Side-chain swaps in a nanobody against a RadC homolog

The target is a homolog of the DNA repair protein RadC from Enterobacterales, possibly a single domain of it.

Target sequence: MAHQEREVFIVMYLDNQHCLLGCETLFTGTLSHTEVHPREVVKLALKHNAAAVILAHNHPSGTREISQQDKHITQRIVKALALVEVRVLDHLVVGNEVVSFAEQGLL

Starting nanobody: QVQLQESGGGLVQAGGSLRLSCAASGNTVNIIWMGWYRQAPGKEREFVAGITRSFTSYADSVKGRFTISRDNAKNTVYLQMNSLKPEDTAVYYCAAFDLSSAEEYWGQGTQVTVSS

Folding the sequences together gives this model.
Amino acid sequence: MAHQEREVFIVMYLDNQHCLLGCETLFTGTLSHTEVHPREVVKLALKHNAAAVILAHNHPSGTREISQQDKHITQRIVKALALVEVRVLDHLVVGNEVVSFAEQGLL
Amino acid sequence: QVQLQESGGGLVQAGGSLRLSCAASGNTVNIIWMGWYRQAPGKEREFVAGITRSFTSYADSVKGRFTISRDNAKNTVYLQMNSLKPEDTAVYYCAAFDLSSAEEYWGQGTQVTVSS
Repeated sequence: MAHQEREVFIVMYLDNQHCLLGCETLFTGTLSHTEVHPREVVKLALKHNAAAVILAHNHPSGTREISQQDKHITQRIVKALALVEVRVLDHLVVGNEVVSFAEQGLL
Repeated sequence: QVQLQESGGGLVQAGGSLRLSCAASGNTVNIIWMGWYRQAPGKEREFVAGITRSFTSYADSVKGRFTISRDNAKNTVYLQMNSLKPEDTAVYYCAAFDLSSAEEYWGQGTQVTVSS
């Protein structure tokens, strides 16, 4: 399964030195990306004792365009994690290539 | 499908420099993070440095001395190690995270020995 035909949304959990503590898959599906819930991101961040996270998801179509839904869920996750003092370092969108929210000024 | 090969390790005197390379091969398009870890005998593996598209990070013990970088055309990540100390002696492992499989991949490791 080297190439996914489904949308996958994951969170990488990092410590204060940004060492990878773990990764959790929050969603797998087809063409639907509205099922990521900030409360689940918060729960897993606390479970891992994380200080920071990196969000990532793919577009099975290969598009690297960041959607308004991507921006909206990212903002919600940022706000939720800020309440528990966990930073969102970036959100990576993988299509035919990787695009970074941070590089686009969206974080 | 992702294979990582480290190179560039060796013996060096304290204060010297080495540059490690980690070449990724196979289905590399979904690699979203790569990093370096090290393990000294009798100790746990520890984080050294990591890199994403837009972000680099370093363990406190190596900040200012080590630099991680990447060459996307070659799918290769580098660790430039300057001002080396005997406590940097370890096997250095490259790691990569693949989004599509949600799995970590590890290289075989390369020995770095810093003599006083």

The site is a largely hydrophobic patch of target strands, including I10, M12, I54, L92 and V94, bordered by loops around H18 and D90 and a helix bearing E103. All structures and binding changes here are a model's predictions, not measurements.

Numbering is sequential along each chain, and residues belong to the nanobody unless marked as the target's. Each mutant is compared with the parent sequence, the best design up to that point.

1. Q: In CDR3, A102 only grazes target T25. What does A102Q do? A: The swap is computed to be favorable and is carried forward. Glutamine rests against target V8 and hydrogen-bonds to target T25, probably because it spans a gap that alanine cannot. Elsewhere, W33 gains contact with target L20, and I32 trades target L92 for I10.

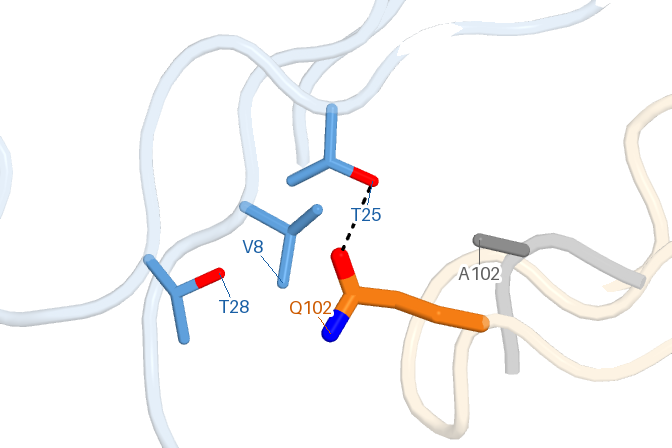
A102Q near target V8 and T25, with the old side chain gray, the new one orange and target residues blue. The close-ups each come from a single predicted structure, whose polar contacts are dashed; the text counts only contacts that most of the models share.

2. Q: A59 in CDR2 makes slight contact with target C19. How does A59F fare? A: It is computed to be neutral, so alanine stays. The ring merely brushes target Q17, apparently finding no surface to bury itself against.

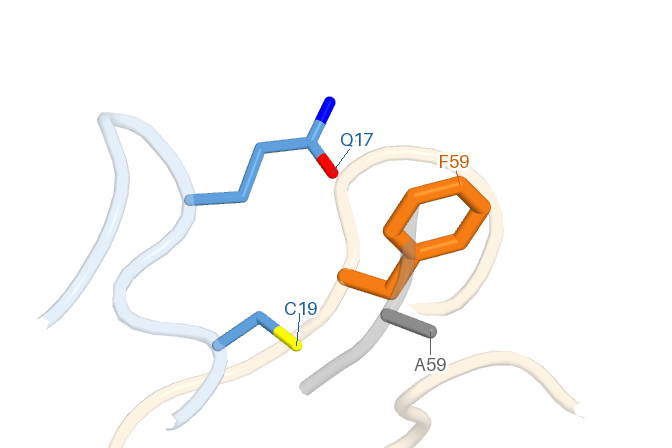
A59F with target Q17 and C19.

3. Q: R53 in CDR2 contacts target V98, hydrogen-bonds to its backbone and forms a salt bridge with target E103. What follows from R53Y? A: This mutant is computed to be unfavorable. Tyrosine lies against target V98, S100 and E103 but makes neither the hydrogen bond nor the salt bridge. Losing the positive charge beside a glutamate is the likely cost.

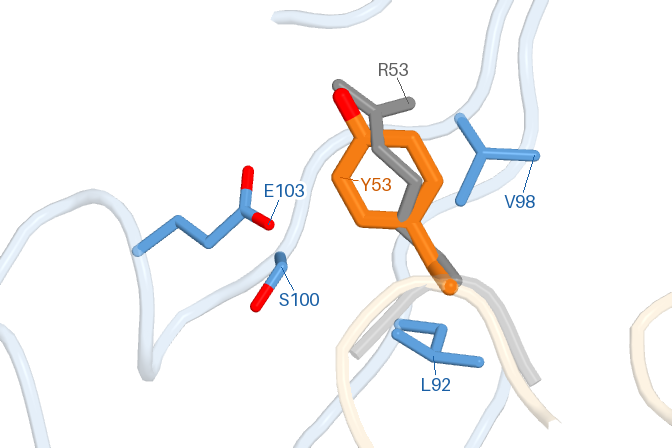
R53Y with target V98, S100 and E103.

4. Q: S57 in CDR2 touches target H18 and hydrogen-bonds to its backbone. What happens with S57G? A: Removing the side chain is computed to be favorable, and glycine joins the parent sequence. It only skims target Q17 and H18, while T52 gains contact with target I54. Glycine's small size and flexibility may let CDR2 settle better, outweighing the lost bond.

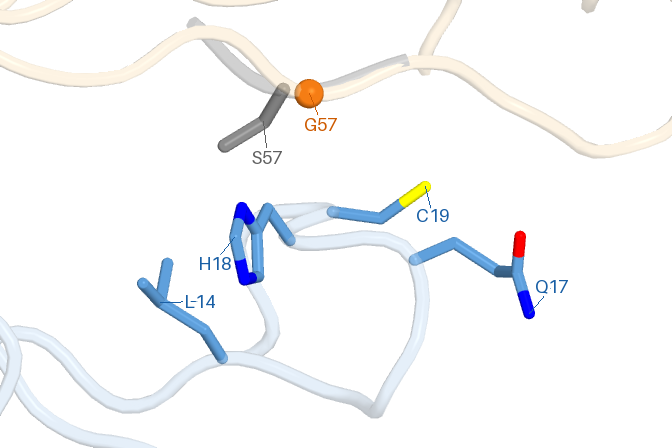
S57G with target Q17 and H18.

5. Q: R53 still has its salt bridge to target E103 and its hydrogen bond to the backbone of target V98. What is the effect of R53K? A: Lysine is computed to be favorable and is kept. It retains the salt bridge and contacts target V98, S100 and E103, while D60 gains a backbone hydrogen bond to target Q17. The bond to target V98 disappears, as it does with tyrosine, which suggests that charge is the more important feature.

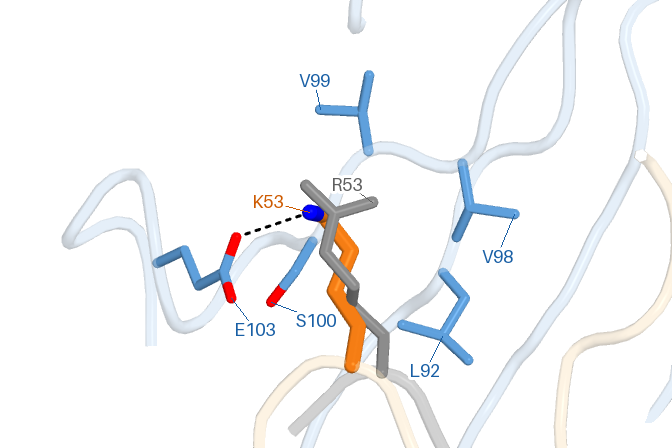
R53K with target V98, S100 and E103.

6. Q: F55 in CDR2 leans on target L89. How does F55Q compare? A: The result is computed to be neutral, leaving phenylalanine in place. Glutamine touches target I54 and L89 and hydrogen-bonds to the latter's backbone. These contacts may simply offset the loss of the hydrophobic ring.

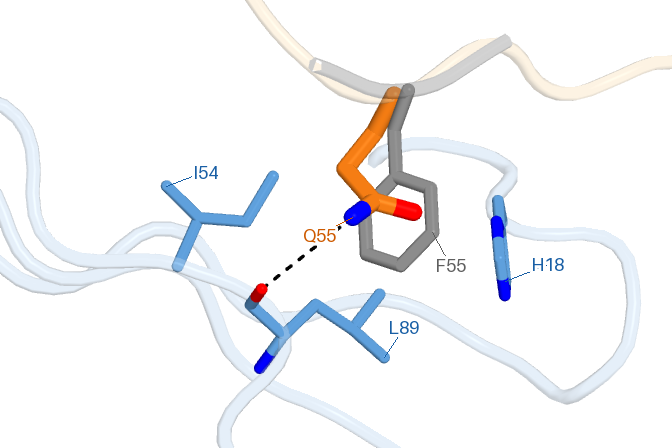
F55Q with target I54 and L89.

7. Q: Y58 in CDR2 shares a backbone-to-backbone hydrogen bond with target Q17. What does Y58L change? A: The swap is computed to be neutral and is not adopted. Leucine makes the same bond, as expected for an interaction that uses no side-chain atoms.

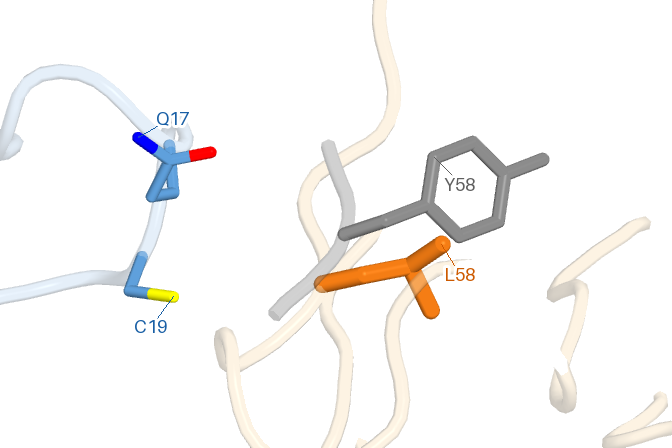
Y58L with target Q17 and C19.

8. Q: I32 in CDR1 sits against target M12 and L92. What comes of I32N? A: It is computed to be strongly unfavorable. Asparagine keeps target L92 but loses M12, and V29 parts from target N96. A polar amide probably pays to shed its water among these hydrophobic side chains and gets little back.

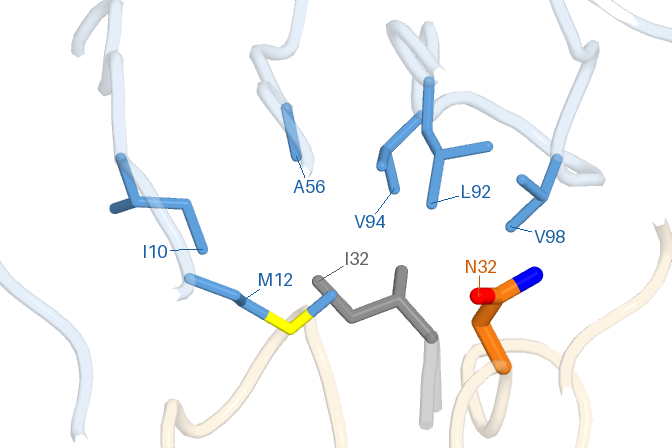
I32N with target I10, M12, L92 and V94.

9. Q: With I32 touching target M12 and L92, how does I32V fare? A: This change is computed to be neutral, and isoleucine remains. Valine preserves both contacts, suggesting that a branched hydrophobic residue suffices even when it is a carbon smaller.

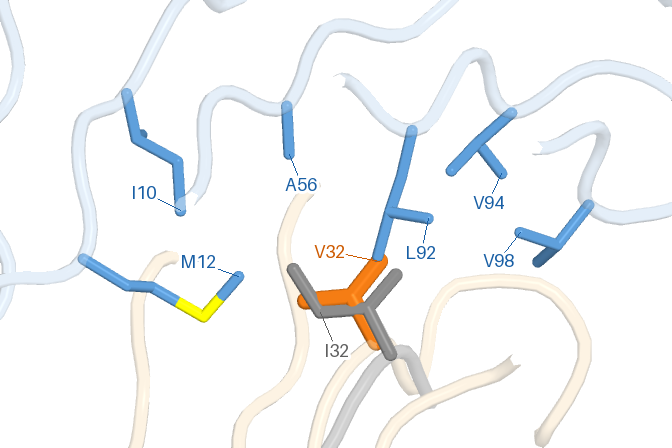
I32V with target I10, M12 and L92.

10. Q: Y58 meets target Q17 through their backbone hydrogen bond. What is the result of Y58F? A: Dropping the hydroxyl is computed to be neutral, so the parent sequence stands. The bond persists, as with leucine, and neither hydroxyl nor ring appears to add much.

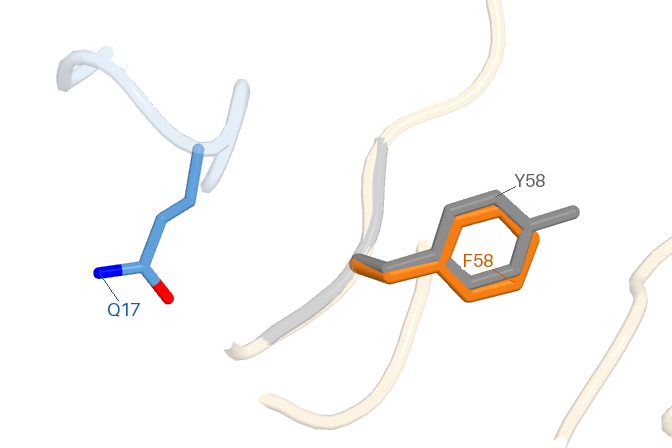
Y58F with target Q17.

11. Q: G57 lies lightly against target Q17 and H18. What does G57T do? A: Threonine is computed to be unfavorable. It contacts target H18 and hydrogen-bonds to its backbone, much as serine did, but the backbone bonds from T56 to target H18 and from Y58 to target Q17 vanish. A side chain here seems to compromise the fit of its neighbors.

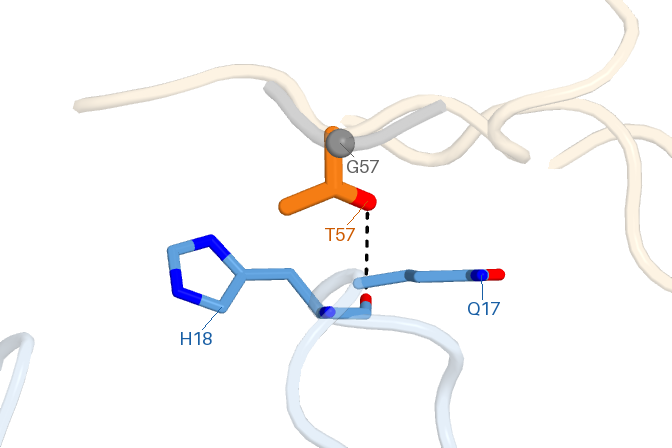
G57T with target Q17 and H18.

12. Q: T52 in CDR2 nestles against target I54. What happens with T52N? A: The mutant is computed to be strongly unfavorable. Asparagine scarcely reaches target I54 and L92, and F55 shifts from target L89 to L14, H18 and I54. Threonine's compact, branched shape may be needed to seat the loop.

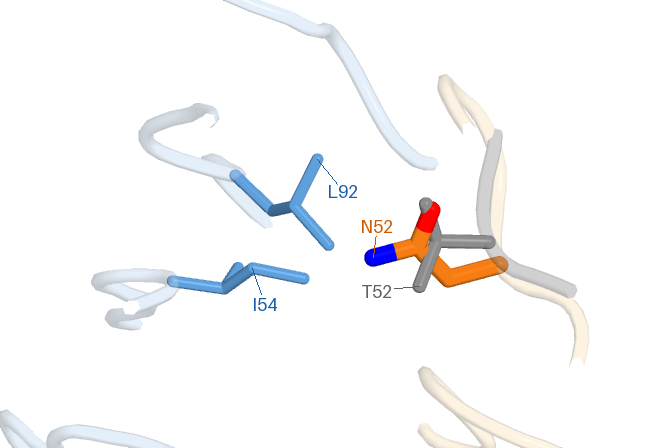
T52N with target I54 and L92.

13. Q: Starting again from T52 and its contact with target I54, what follows from T52F? A: The ring is computed to be strongly unfavorable. The complex cannot be modelled reliably, so there are no new contacts to interpret. Crowding is a plausible cause, though only a guess.

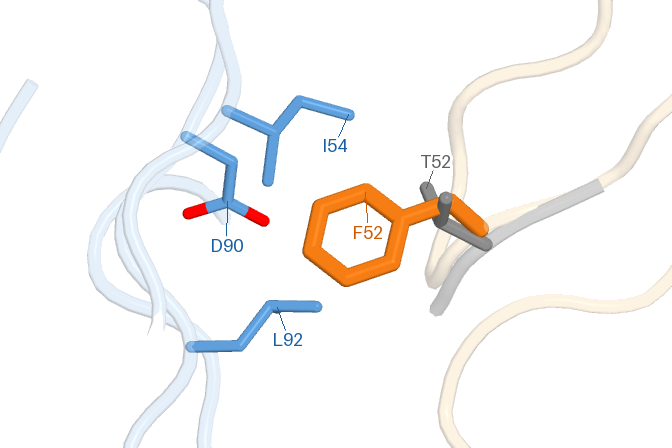
T52F laid onto the parent sequence's pose, with target I54, D90 and L92.

14. Q: F97 in CDR3 contacts target I10 and C23. How does F97L compare? A: This swap is computed to be favorable and enters the parent sequence. Leucine keeps target C23 and exchanges I10 for M12. F55 gains target H18 as F47 loses it, and D60 loses its backbone bond to target Q17. A smaller aliphatic side chain may suit this surface better than a flat ring, although the contacts alone do not explain the gain.

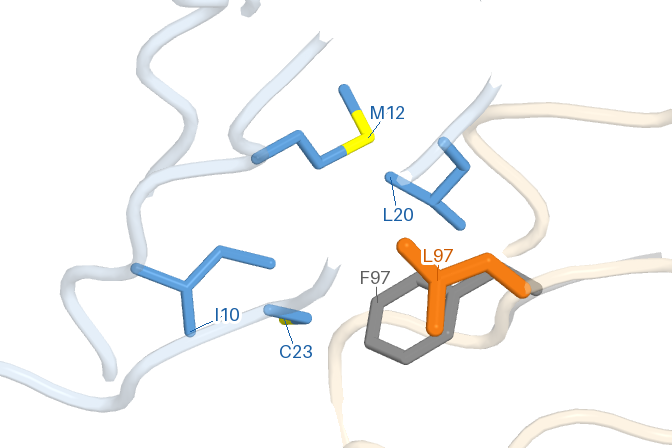
F97L with target I10, M12 and C23.

15. Q: L99 in CDR3 is surrounded by target I10, A56, H57, N58 and V94. What is the effect of L99W? A: Tryptophan is computed to be strongly unfavorable. It keeps all those neighbors and adds target V8, but Q102 loses its own contact with that valine. The bulky indole probably overfills the hollow, so more contact need not mean a better fit.

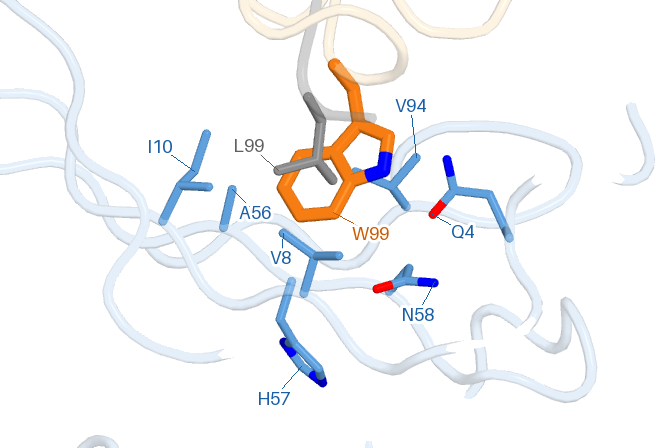
L99W with target V8, I10, A56, H57, N58 and V94.

16. Q: T52 still rests on target I54. What comes of T52I? A: The change is computed to be strongly unfavorable. Isoleucine reaches target M12, I54 and L92, yet S54 loses its hydrogen bond to target D90, K53 its close packing with target E103, and F55 its contact with target H18. Together with the asparagine and phenylalanine results, this suggests that CDR2 depends on threonine's particular size and shape.

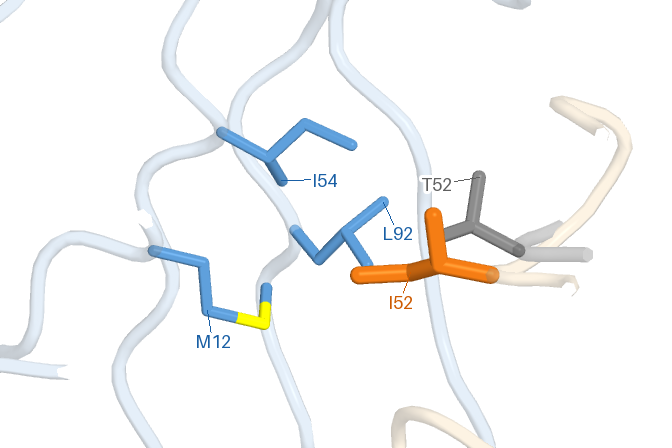
T52I with target M12, I54 and L92.

17. Q: I32 now contacts target I10, M12 and L92. What does I32P do? A: Proline is computed to be strongly unfavorable. It only grazes target L92 and V94, and T52 comes away from target I54. Its ring, tied back to the main chain, likely leaves the hydrophobic patch uncovered and may also distort CDR1.

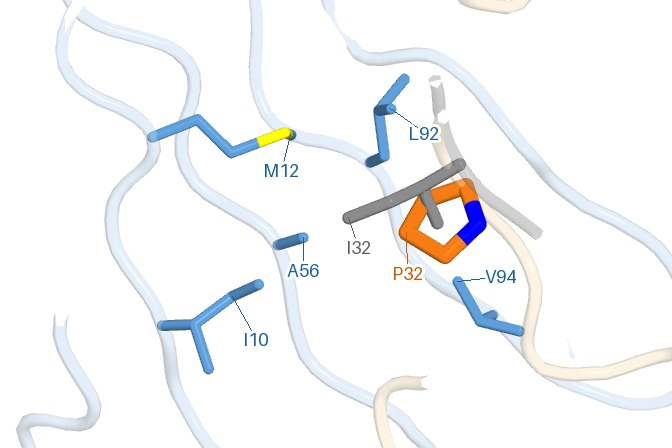
I32P with target I10, M12, L92 and V94.

18. Q: L99 fills the space among target I10, A56, H57, N58 and V94. How does L99I fare? A: The isomer is computed to be neutral, so leucine stays. Isoleucine trades target N58 for V8 and keeps the rest. At this volume, the position of the branch seems to matter little.

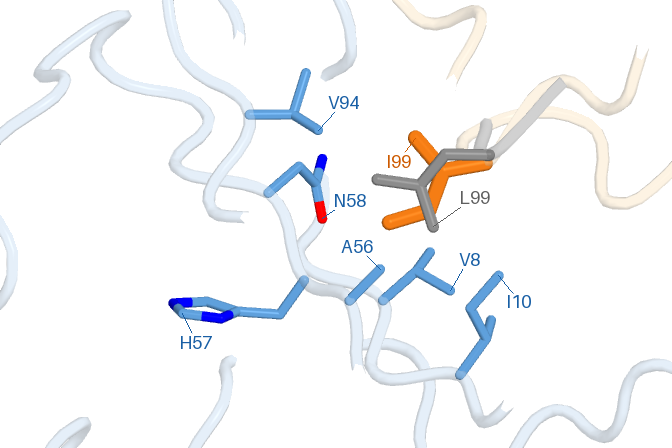
L99I with target V8, I10, A56, N58 and V94.

19. Q: In the parent sequence carrying L97, I32 touches target I10, M12 and L92. What is the result of I32V here? A: Once more it is computed to be neutral and is not kept. Valine holds target M12 and L92 but loses I10, while N30 gains a hydrogen bond to target E5. Isoleucine's extra reach appears dispensable, or is offset by that bond.

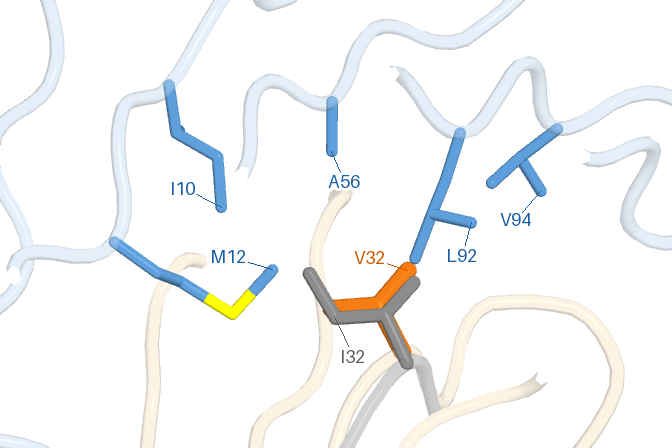
I32V with target I10, M12 and L92.

The best design is the mutant from trial 14, combining R53K, S57G, F97L and A102Q. It is computed to be far more favorable than the starting nanobody, and its interface is predicted with confidence.

Final nanobody: QVQLQESGGGLVQAGGSLRLSCAASGNTVNIIWMGWYRQAPGKEREFVAGITKSFTGYADSVKGRFTISRDNAKNTVYLQMNSLKPEDTAVYYCAALDLSSQEEYWGQGTQVTVSS

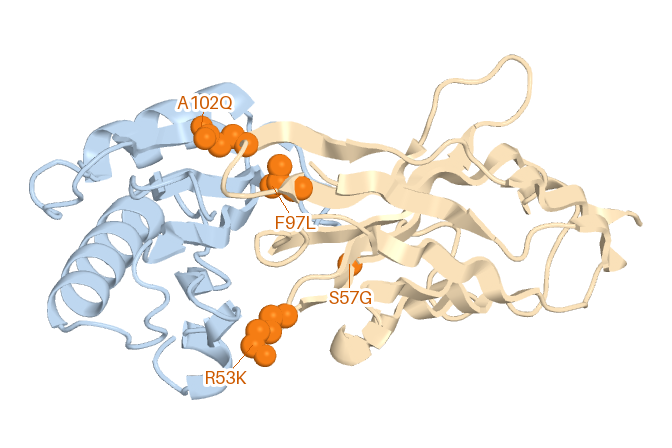
The final complex, with the target pale blue, the nanobody pale orange and side chains that differ from the start as orange spheres.

Against this target, the predictions favor medium-sized aliphatic side chains over the hydrophobic strands: isoleucine or valine at nanobody position 32 for target M12 and L92, leucine at 97 for target M12 and C23, and leucine or isoleucine at 99 among target I10, A56 and V94. W33 also covers target M12 and L20, though it is never varied.

Around that core, they favor a positive charge at 53, preferably lysine, facing target E103, and glutamine at 102 reaching target V8 and T25. CDR2 does best with threonine at 52 against target I54 and glycine at 57 beside the target's Q17–H18 loop. Positions 55, 58 and 59 tolerate the swaps tried without gaining from them.

The changes to avoid are asparagine or proline at 32, tryptophan at 99, an uncharged ring at 53, serine or threonine at 57, and asparagine, isoleucine or phenylalanine at 52. In these models, an added contact is of little use when it disturbs the fit of the residues around it.